# A minibinder for a Salinisphaera thioredoxin family protein

The binder covers a surface of a thioredoxin family protein from an unclassified Salinisphaera. This surface includes an exposed proline and tryptophan beside a cysteine, neighboring stretches of loop and strand, and several basic side chains. The structures and binding changes described here all come from computational prediction rather than measurement.

Target sequence: MIGTTRLTPQALEQRLADGGRPLLVTFIKPDCPWCERQIPQLEELAAQWGDRVDIALVDLADDPSLVQTHELRGAPTLMLFQDGQRLGVKNGFQRRQQLDAFLQHHAGDAA

Starting binder, 76 residues: SDEERKRELLRRVLRLIAEGAEVLRRAGGTEDEYEDFAFNAYNMIQNVETGETPLDDFEEDVNDYEEFIEEYAAAR

Predicted starting complex, target first:
């Protein structure tokens, strides 16, 4: 089972350039209670989706310019990428069931 | 009715938005923390209005949001 992984901003850029499986990125920041709540939901999602979708955390404290690069409006913000393209965005805390539906819509065969 | 239940839950969230900002400010919260509070609250409302969130889940979200604000303020 592949759980959530924290990526540096450089690793994120490389992963987006490399493509491959869909990548769900959660942008977080320090002292963020909703981000803390988001992590267990991502771990549950990874139990179901971890063999089909890579699930990662990126901390905005590591590179605040990511706010402009990805047009972030707050934290947490979740973005789904495939082959370097953003397929969708979820703003704010999302329950695992909402993320499951999000991934089914964009990533296809969740069964 | 589901409409009455949704309306009551929305009133609770709107009250949390209006009063929660003052709670965070009194607890020493930063502008970023207030912005995240508002960001998450407005997105919760949008999700129920678009139908993405069933009412039972929305009620849990509202309860959790209230608890989060109370715990956040108490920790600061």
């Amino acid at each position: 089972m592949i759980g959530t992984t924290r990526l540096t901003p450089q690793a994120l850029e490389q992963r987006l350039a490399d493509g491959g499986r869909p990548l769900l990125v959660t942008f977080i920041k320090p002292d963020c209670p909703w981000c803390e709540r988001q992590i267990p939901q991502l771990e549950e999602l990874a139990a179901q989706w971890g063999d089909r979708v890579d699930i990662a955390l990126v901390d905005l404290a590591d590179d605040p310019s990511l706010v402009q690069t990805h047009e972030l409006r707050g934290a947490p913000t979740l973005m789904l990428f495939q082959d370097g393209q953003r397929l969708g965005v979820k703003n704010g805390f999302q329950r695992r069931q909402q993320l499951d539906a999000f991934l089914q819509h964009h990533a296809g065969d969740a069964a | 009715s589901d409409e009455e239940r949704k309306r009551e839950l929305l009133r609770r969230v709107l009250r949390l938005i209006a009063e929660g900002a003052e709670v965070l400010r009194r607890a020493g919260g930063t502008e970023d923390e207030y912005e995240d509070f508002a960001f998450n609250a407005y997105n919760m409302i949008q999700n129920v209005e678009t139908g993405e969130t069933p009412l039972d889940d929305f009620e849990e979200d509202v309860n959790d949001y209230e608890e989060f604000i109370e715990e956040y303020a108490a920790a600061r």

The binder's second helix lies across the target's Trp34, Arg73 to Ala75, and Asn91 to Phe93. Its third helix meets the target's Pro33, Trp34 and Arg95. Each mutant is made from, and compared with, the best design so far.

## The target's Pro33 and nearby loops

Aspartate in place of Phe68, with histidine in place of Tyr72, is computed to be neutral. In the third helix, Phe68 packs against the target's Pro33 and Trp34, whereas aspartate forms a salt bridge with its Arg37. His72 reaches the target's Pro33, so the new contacts may offset the lost packing.

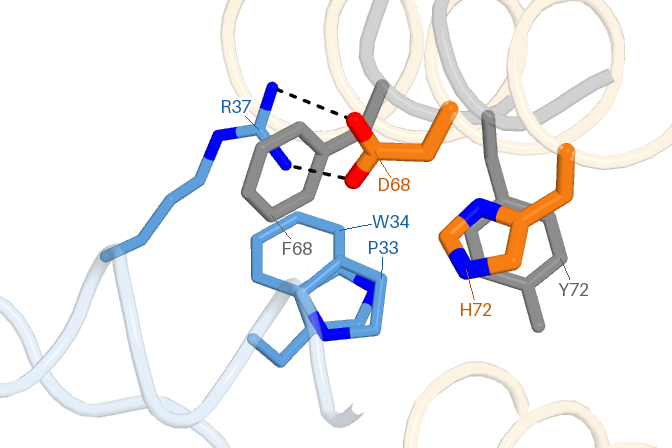
Aspartate in place of Phe68 and histidine in place of Tyr72 near the target's Pro33, Trp34 and Arg37, with old side chains gray, new ones orange and target residues blue. Here and below, any dashes link polar atoms that lie close in one sampled model; the text follows the consensus of the predictions, so the two can differ.

Histidine in place of Asp36 and aspartate in place of Glu60 make little computed difference. His36, in the second helix, trades a salt bridge to the target's Lys29 and a hydrogen bond to its Ala75 backbone for packing on Lys29, Cys32 and Pro33. In the third helix, the shorter Asp60 loses the salt bridge to the target's Arg95.

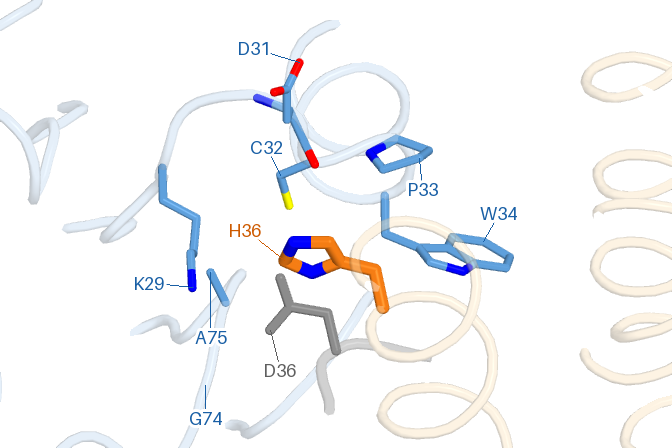
Histidine in place of Asp36, beside the target's Lys29, Cys32, Pro33 and Ala75.

With tryptophan in place of Phe39 and leucine in place of Glu60, predicted binding holds steady. Phe39, in the second helix, rests on the target's Arg73, Gly74, Ala75, Asn91 and Gly92, and the larger ring adds Pro76. Leu60 replaces the salt bridge to the target's Arg95 with packing and a backbone hydrogen bond.

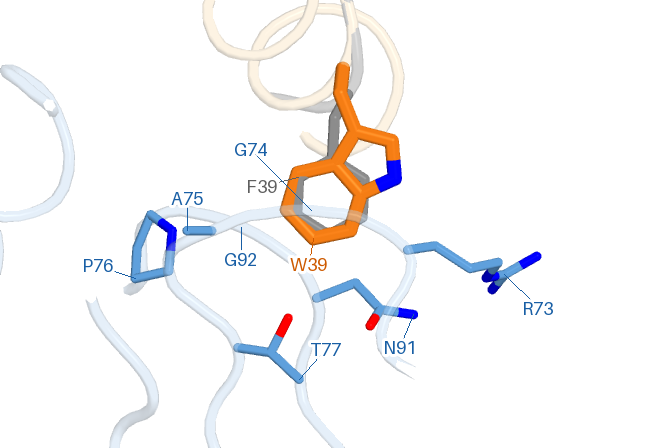
Tryptophan in place of Phe39, against the target's Arg73 to Pro76, Asn91 and Gly92.

Methionine in place of Phe39, plus arginine in place of Glu60, is also computed to be neutral. Methionine covers most of the same patch, while Arg60 brings a like charge near the target's Arg95. New hydrogen bonds from the binder's Asn43 to the target's Gln94 and Phe93 backbone may compensate. The starting design remains the best so far.

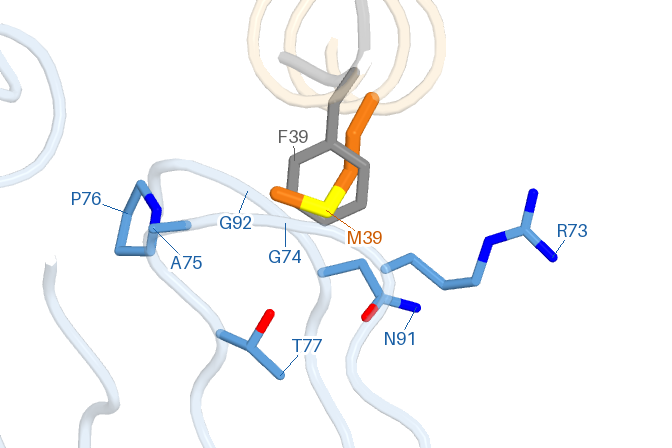
Methionine in place of Phe39, against the target's Arg73 to Ala75 and Asn91.

## Around the target's Trp34

Proline in place of Glu33 and valine in place of Asn40 are computed to be strongly favorable, and both are carried forward. Asn40, in the second helix, packs on the target's Trp34 and hydrogen-bonds to the backbone of Ala75 and Phe93. Valine gives up those bonds and packs on both Trp34 and Phe93, plausibly a better match for an aromatic surface. The binder's new proline only grazes the target's Pro33 but may steady the start of the helix, and the binder's Phe37 gains packing on that same target residue. Neither substitution is tested alone.

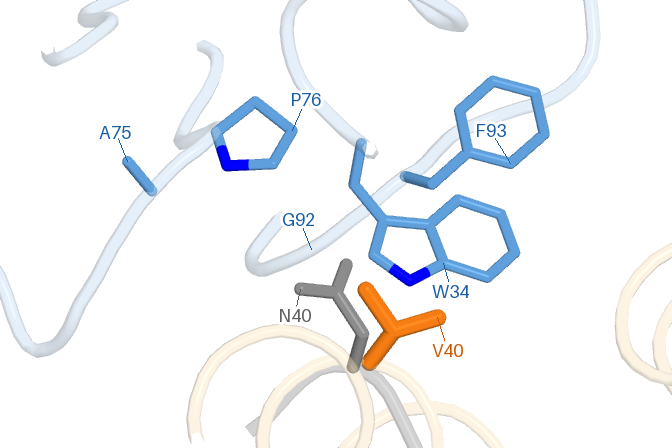
Valine in place of Asn40, near the target's Trp34, Ala75 and Phe93.

Tyrosine in place of both Asn47 and Phe68 is computed to be strongly unfavorable. Asn47 only brushes the target's Gln94, while Phe68 now packs on its Pro33, Trp34 and Arg37. Either site might lack room for the added bulk, but the mutant has no reliable binding position to inspect.

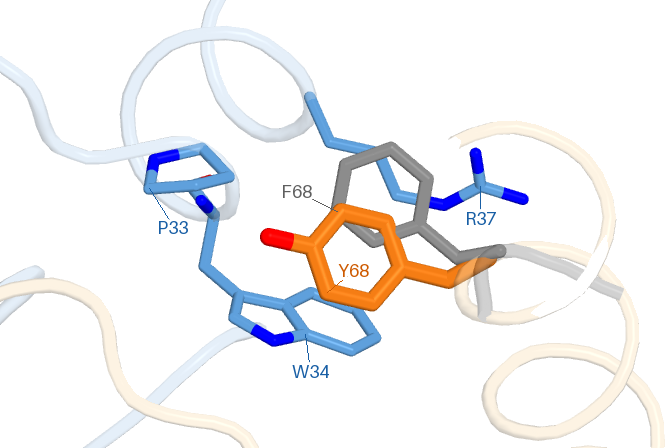
Tyrosine in place of Phe68, overlaid on the earlier design's pose by the target's Pro33, Trp34 and Arg37.

## The target's Arg95 and the second helix of the binder

A strongly unfavorable result is computed for leucine in place of Glu60 with methionine in place of Asp61. Both acids form salt bridges with the target's Arg95, and Asp61 also hydrogen-bonds to its Gln98. The replacements offer only packing, which apparently cannot substitute, even with new salt bridges from the binder's Asp64 and Glu67.

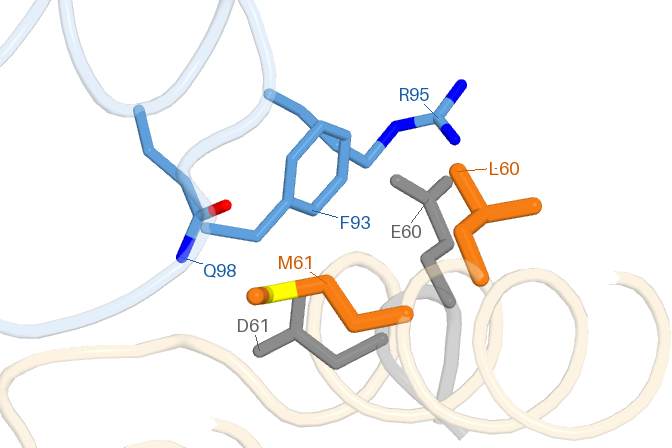
Leucine in place of Glu60 and methionine in place of Asp61, by the target's Phe93, Arg95 and Gln98.

Tyrosine in place of Phe37, together with leucine in place of Phe39, is computed to be very unfavorable. The original rings cover the target's Pro33 and Trp34 and its patch around Gly74, respectively. An added hydroxyl or a shorter, branched side chain may spoil that fit, though the mutant's placement is too uncertain to tell.

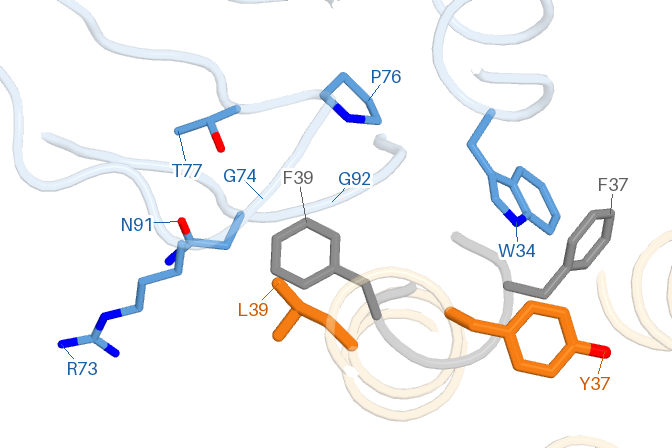
Tyrosine in place of Phe37 and leucine in place of Phe39, near the target's Trp34, Arg73, Gly74 and Asn91.

Glutamate in place of Tyr42 and leucine in place of Met44 prove strongly unfavorable in the computation. Neither second-helix position holds a steady target contact before or after, yet the binder's Val40 loses its packing on the target's Phe93. The effect may be indirect, through the binder's own fold.

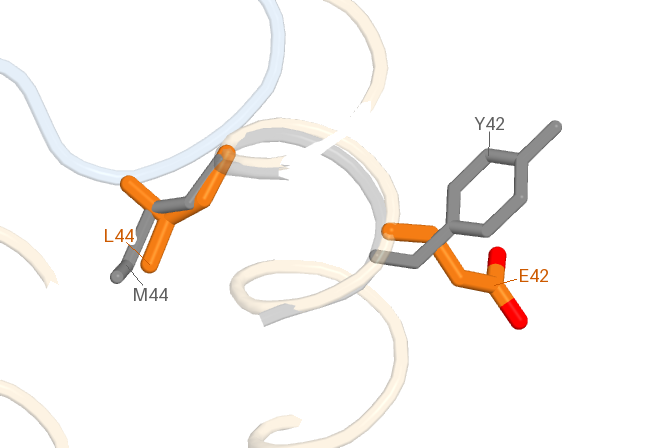
Glutamate in place of Tyr42 and leucine in place of Met44, with no target residue close enough to draw.

Arginine in place of Phe39, paired with leucine in place of Phe68, is computed to be highly unfavorable. Both rings normally pack on the target, and the mutant cannot be placed with confidence. A positive charge near the target's Arg73 is one possible cause.

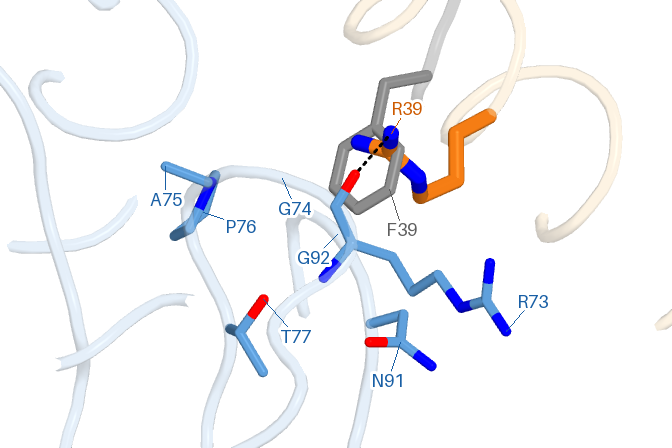
Arginine in place of Phe39, by the target's Arg73 to Ala75, Asn91 and Gly92.

For leucine in place of Phe39 with alanine in place of Asp57, the computed effect is again strongly unfavorable. Asp57, in the third helix, forms a salt bridge with the target's Arg95 and a hydrogen bond with Gln98, which alanine's side chain cannot do. No dependable complex emerges, so the two substitutions cannot be weighed separately.

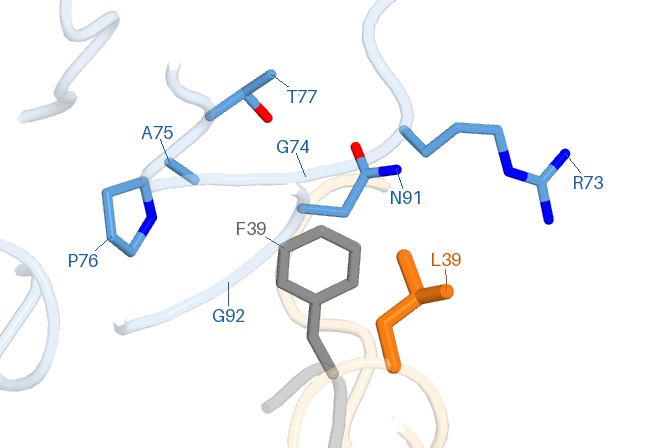
Leucine in place of Phe39, by the target's Arg73 to Ala75, Asn91 and Gly92.

Leucine in place of the binder's Pro33 and glutamine in place of Glu60 are computed to be unfavorable. Leu33 packs on the target's Pro33, but the binder's Phe37 no longer does. Gln60 still lies against the target's Arg95, without the charge for a salt bridge. Either loss could contribute.

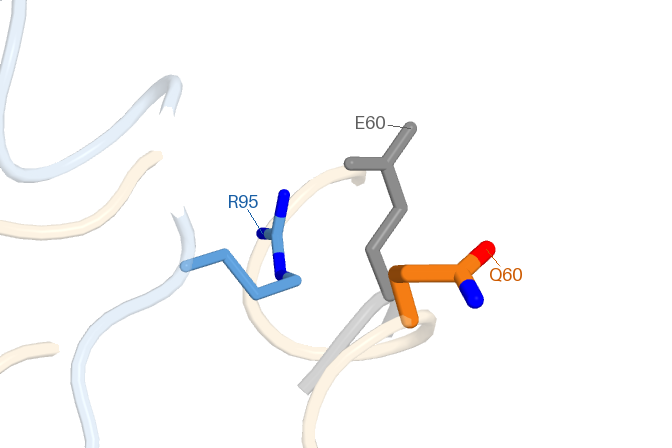
Glutamine in place of Glu60, beside the target's Arg95.

## Edges of the interface

Methionine in place of Asn43 and tyrosine in place of Glu67 are computed to be neutral and are not kept. Met43 extends the packing from the target's Asn91 to Arg73 and Gly92, while position 67 only skims its Arg37 either way. A broader contact brings no evident gain here.

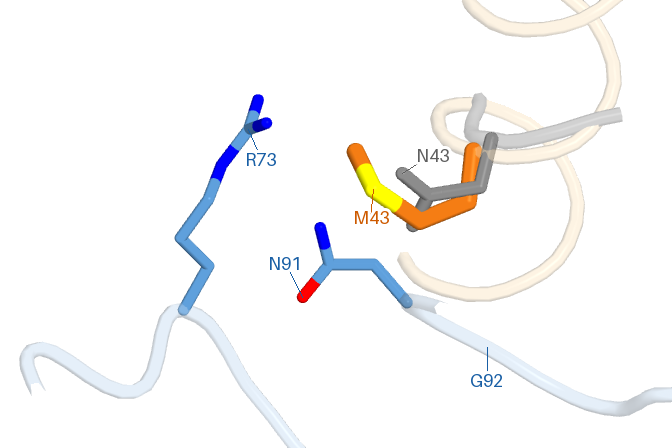
Methionine in place of Asn43, near the target's Arg73, Asn91 and Gly92.

Glycine in place of Asp32, with serine in place of Asp36, is computed to be favorable, and this mutant becomes the best design so far. Ser36 gives up the salt bridge to the target's Lys29, packs on its Cys32 and hydrogen-bonds to its Trp34 backbone. Gly32 just reaches the target's Asp31, which gains a hydrogen bond from the binder's Thr30 and no longer has the binder's Glu31 close by. Smaller, uncharged residues may let this end of the helix settle against the acidic loop.

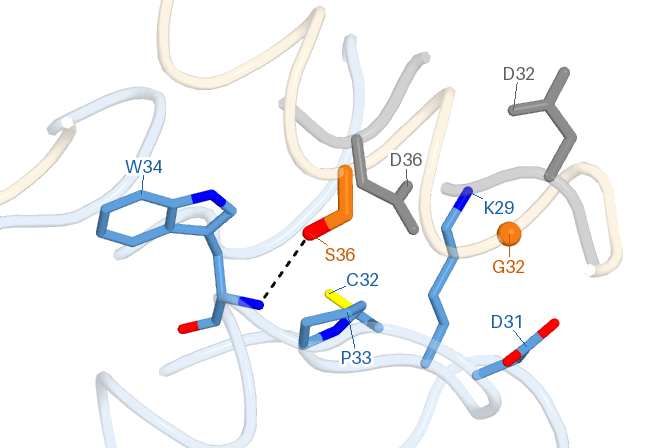
Glycine in place of Asp32 and serine in place of Asp36, by the target's Lys29, Asp31, Cys32 and Trp34.

Valine in place of Thr53 and leucine in place of Glu60 are computed to be strongly unfavorable. Thr53, in a loop, has no steady target contact, while leucine cannot keep Glu60's salt bridge to the target's Arg95. The mutant's position on the target is uncertain.

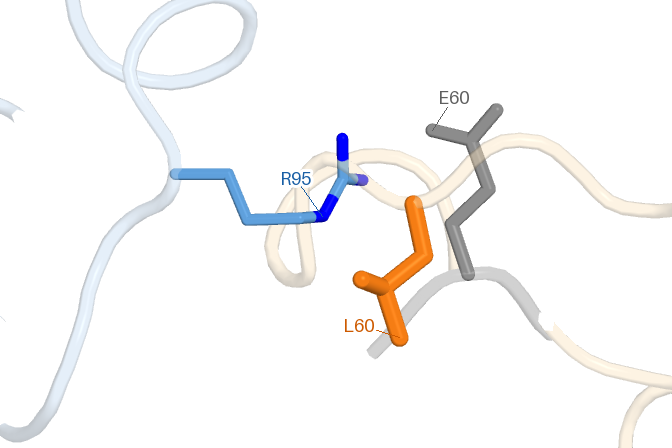
Leucine in place of Glu60, overlaid on the earlier design's pose by the target's Arg95.

With alanine in place of Gly29 and leucine in place of Glu60, the computed outcome is likewise strongly unfavorable. Gly29 is another loop residue without steady target contact, and again no reliable complex forms. Leu60 is the shared suspect, but it is tolerated alongside Trp39 in the starting design, so its cost may depend on context.

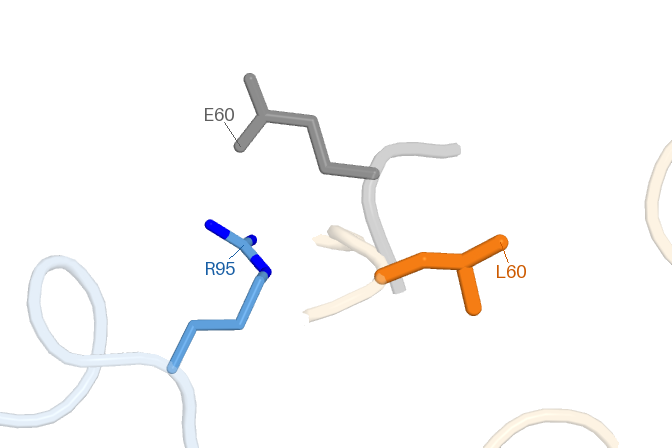
Leucine in place of Glu60, shown beside the target's Arg95 using the earlier design's pose.

## What the target wants from a binder

The best design overall carries Gly32, Pro33, Ser36 and Val40. Its modelled interface is confident, and its predicted binding is far better than that of the starting design.

Final sequence: SDEERKRELLRRVLRLIAEGAEVLRRAGGTEGPYESFAFVAYNMIQNVETGETPLDDFEEDVNDYEEFIEEYAAAR

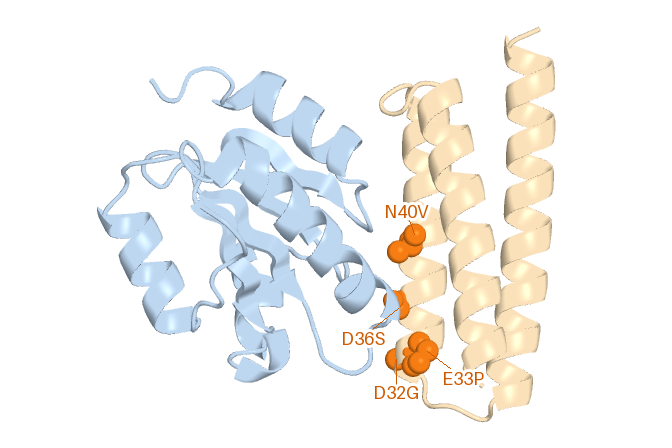
The final complex, with the target pale blue, the binder pale orange and side chains that differ from the start as orange spheres.

The predictions favor a nonpolar center. Binder Val40 meets the target's Trp34 and Phe93, binder Phe37, Tyr65 and Phe68 gather around its Pro33 and Trp34, and binder Phe39 covers the patch around its Gly74. Near the target's Asp31 and Cys32, they favor compact, uncharged residues at binder positions 32, 33 and 36.

Acidic binder residues line the rim. Asp57, Glu60 and Asp61 pair with the target's Arg95, Asp64, Glu67 and Glu71 with its Arg37, Glu35 with its Lys29, and Glu52 with its Lys90.

Once Pro33 and Val40 are in the binder, the predictions argue against removing the acids facing the target's Arg95, replacing the binder's contacting phenylalanines, or changing its Tyr42 and Met44 together. The starting design tolerates some changes at positions 39, 60 and 68, and all substitutions come in pairs, so these preferences apply more firmly to combinations than to single residues.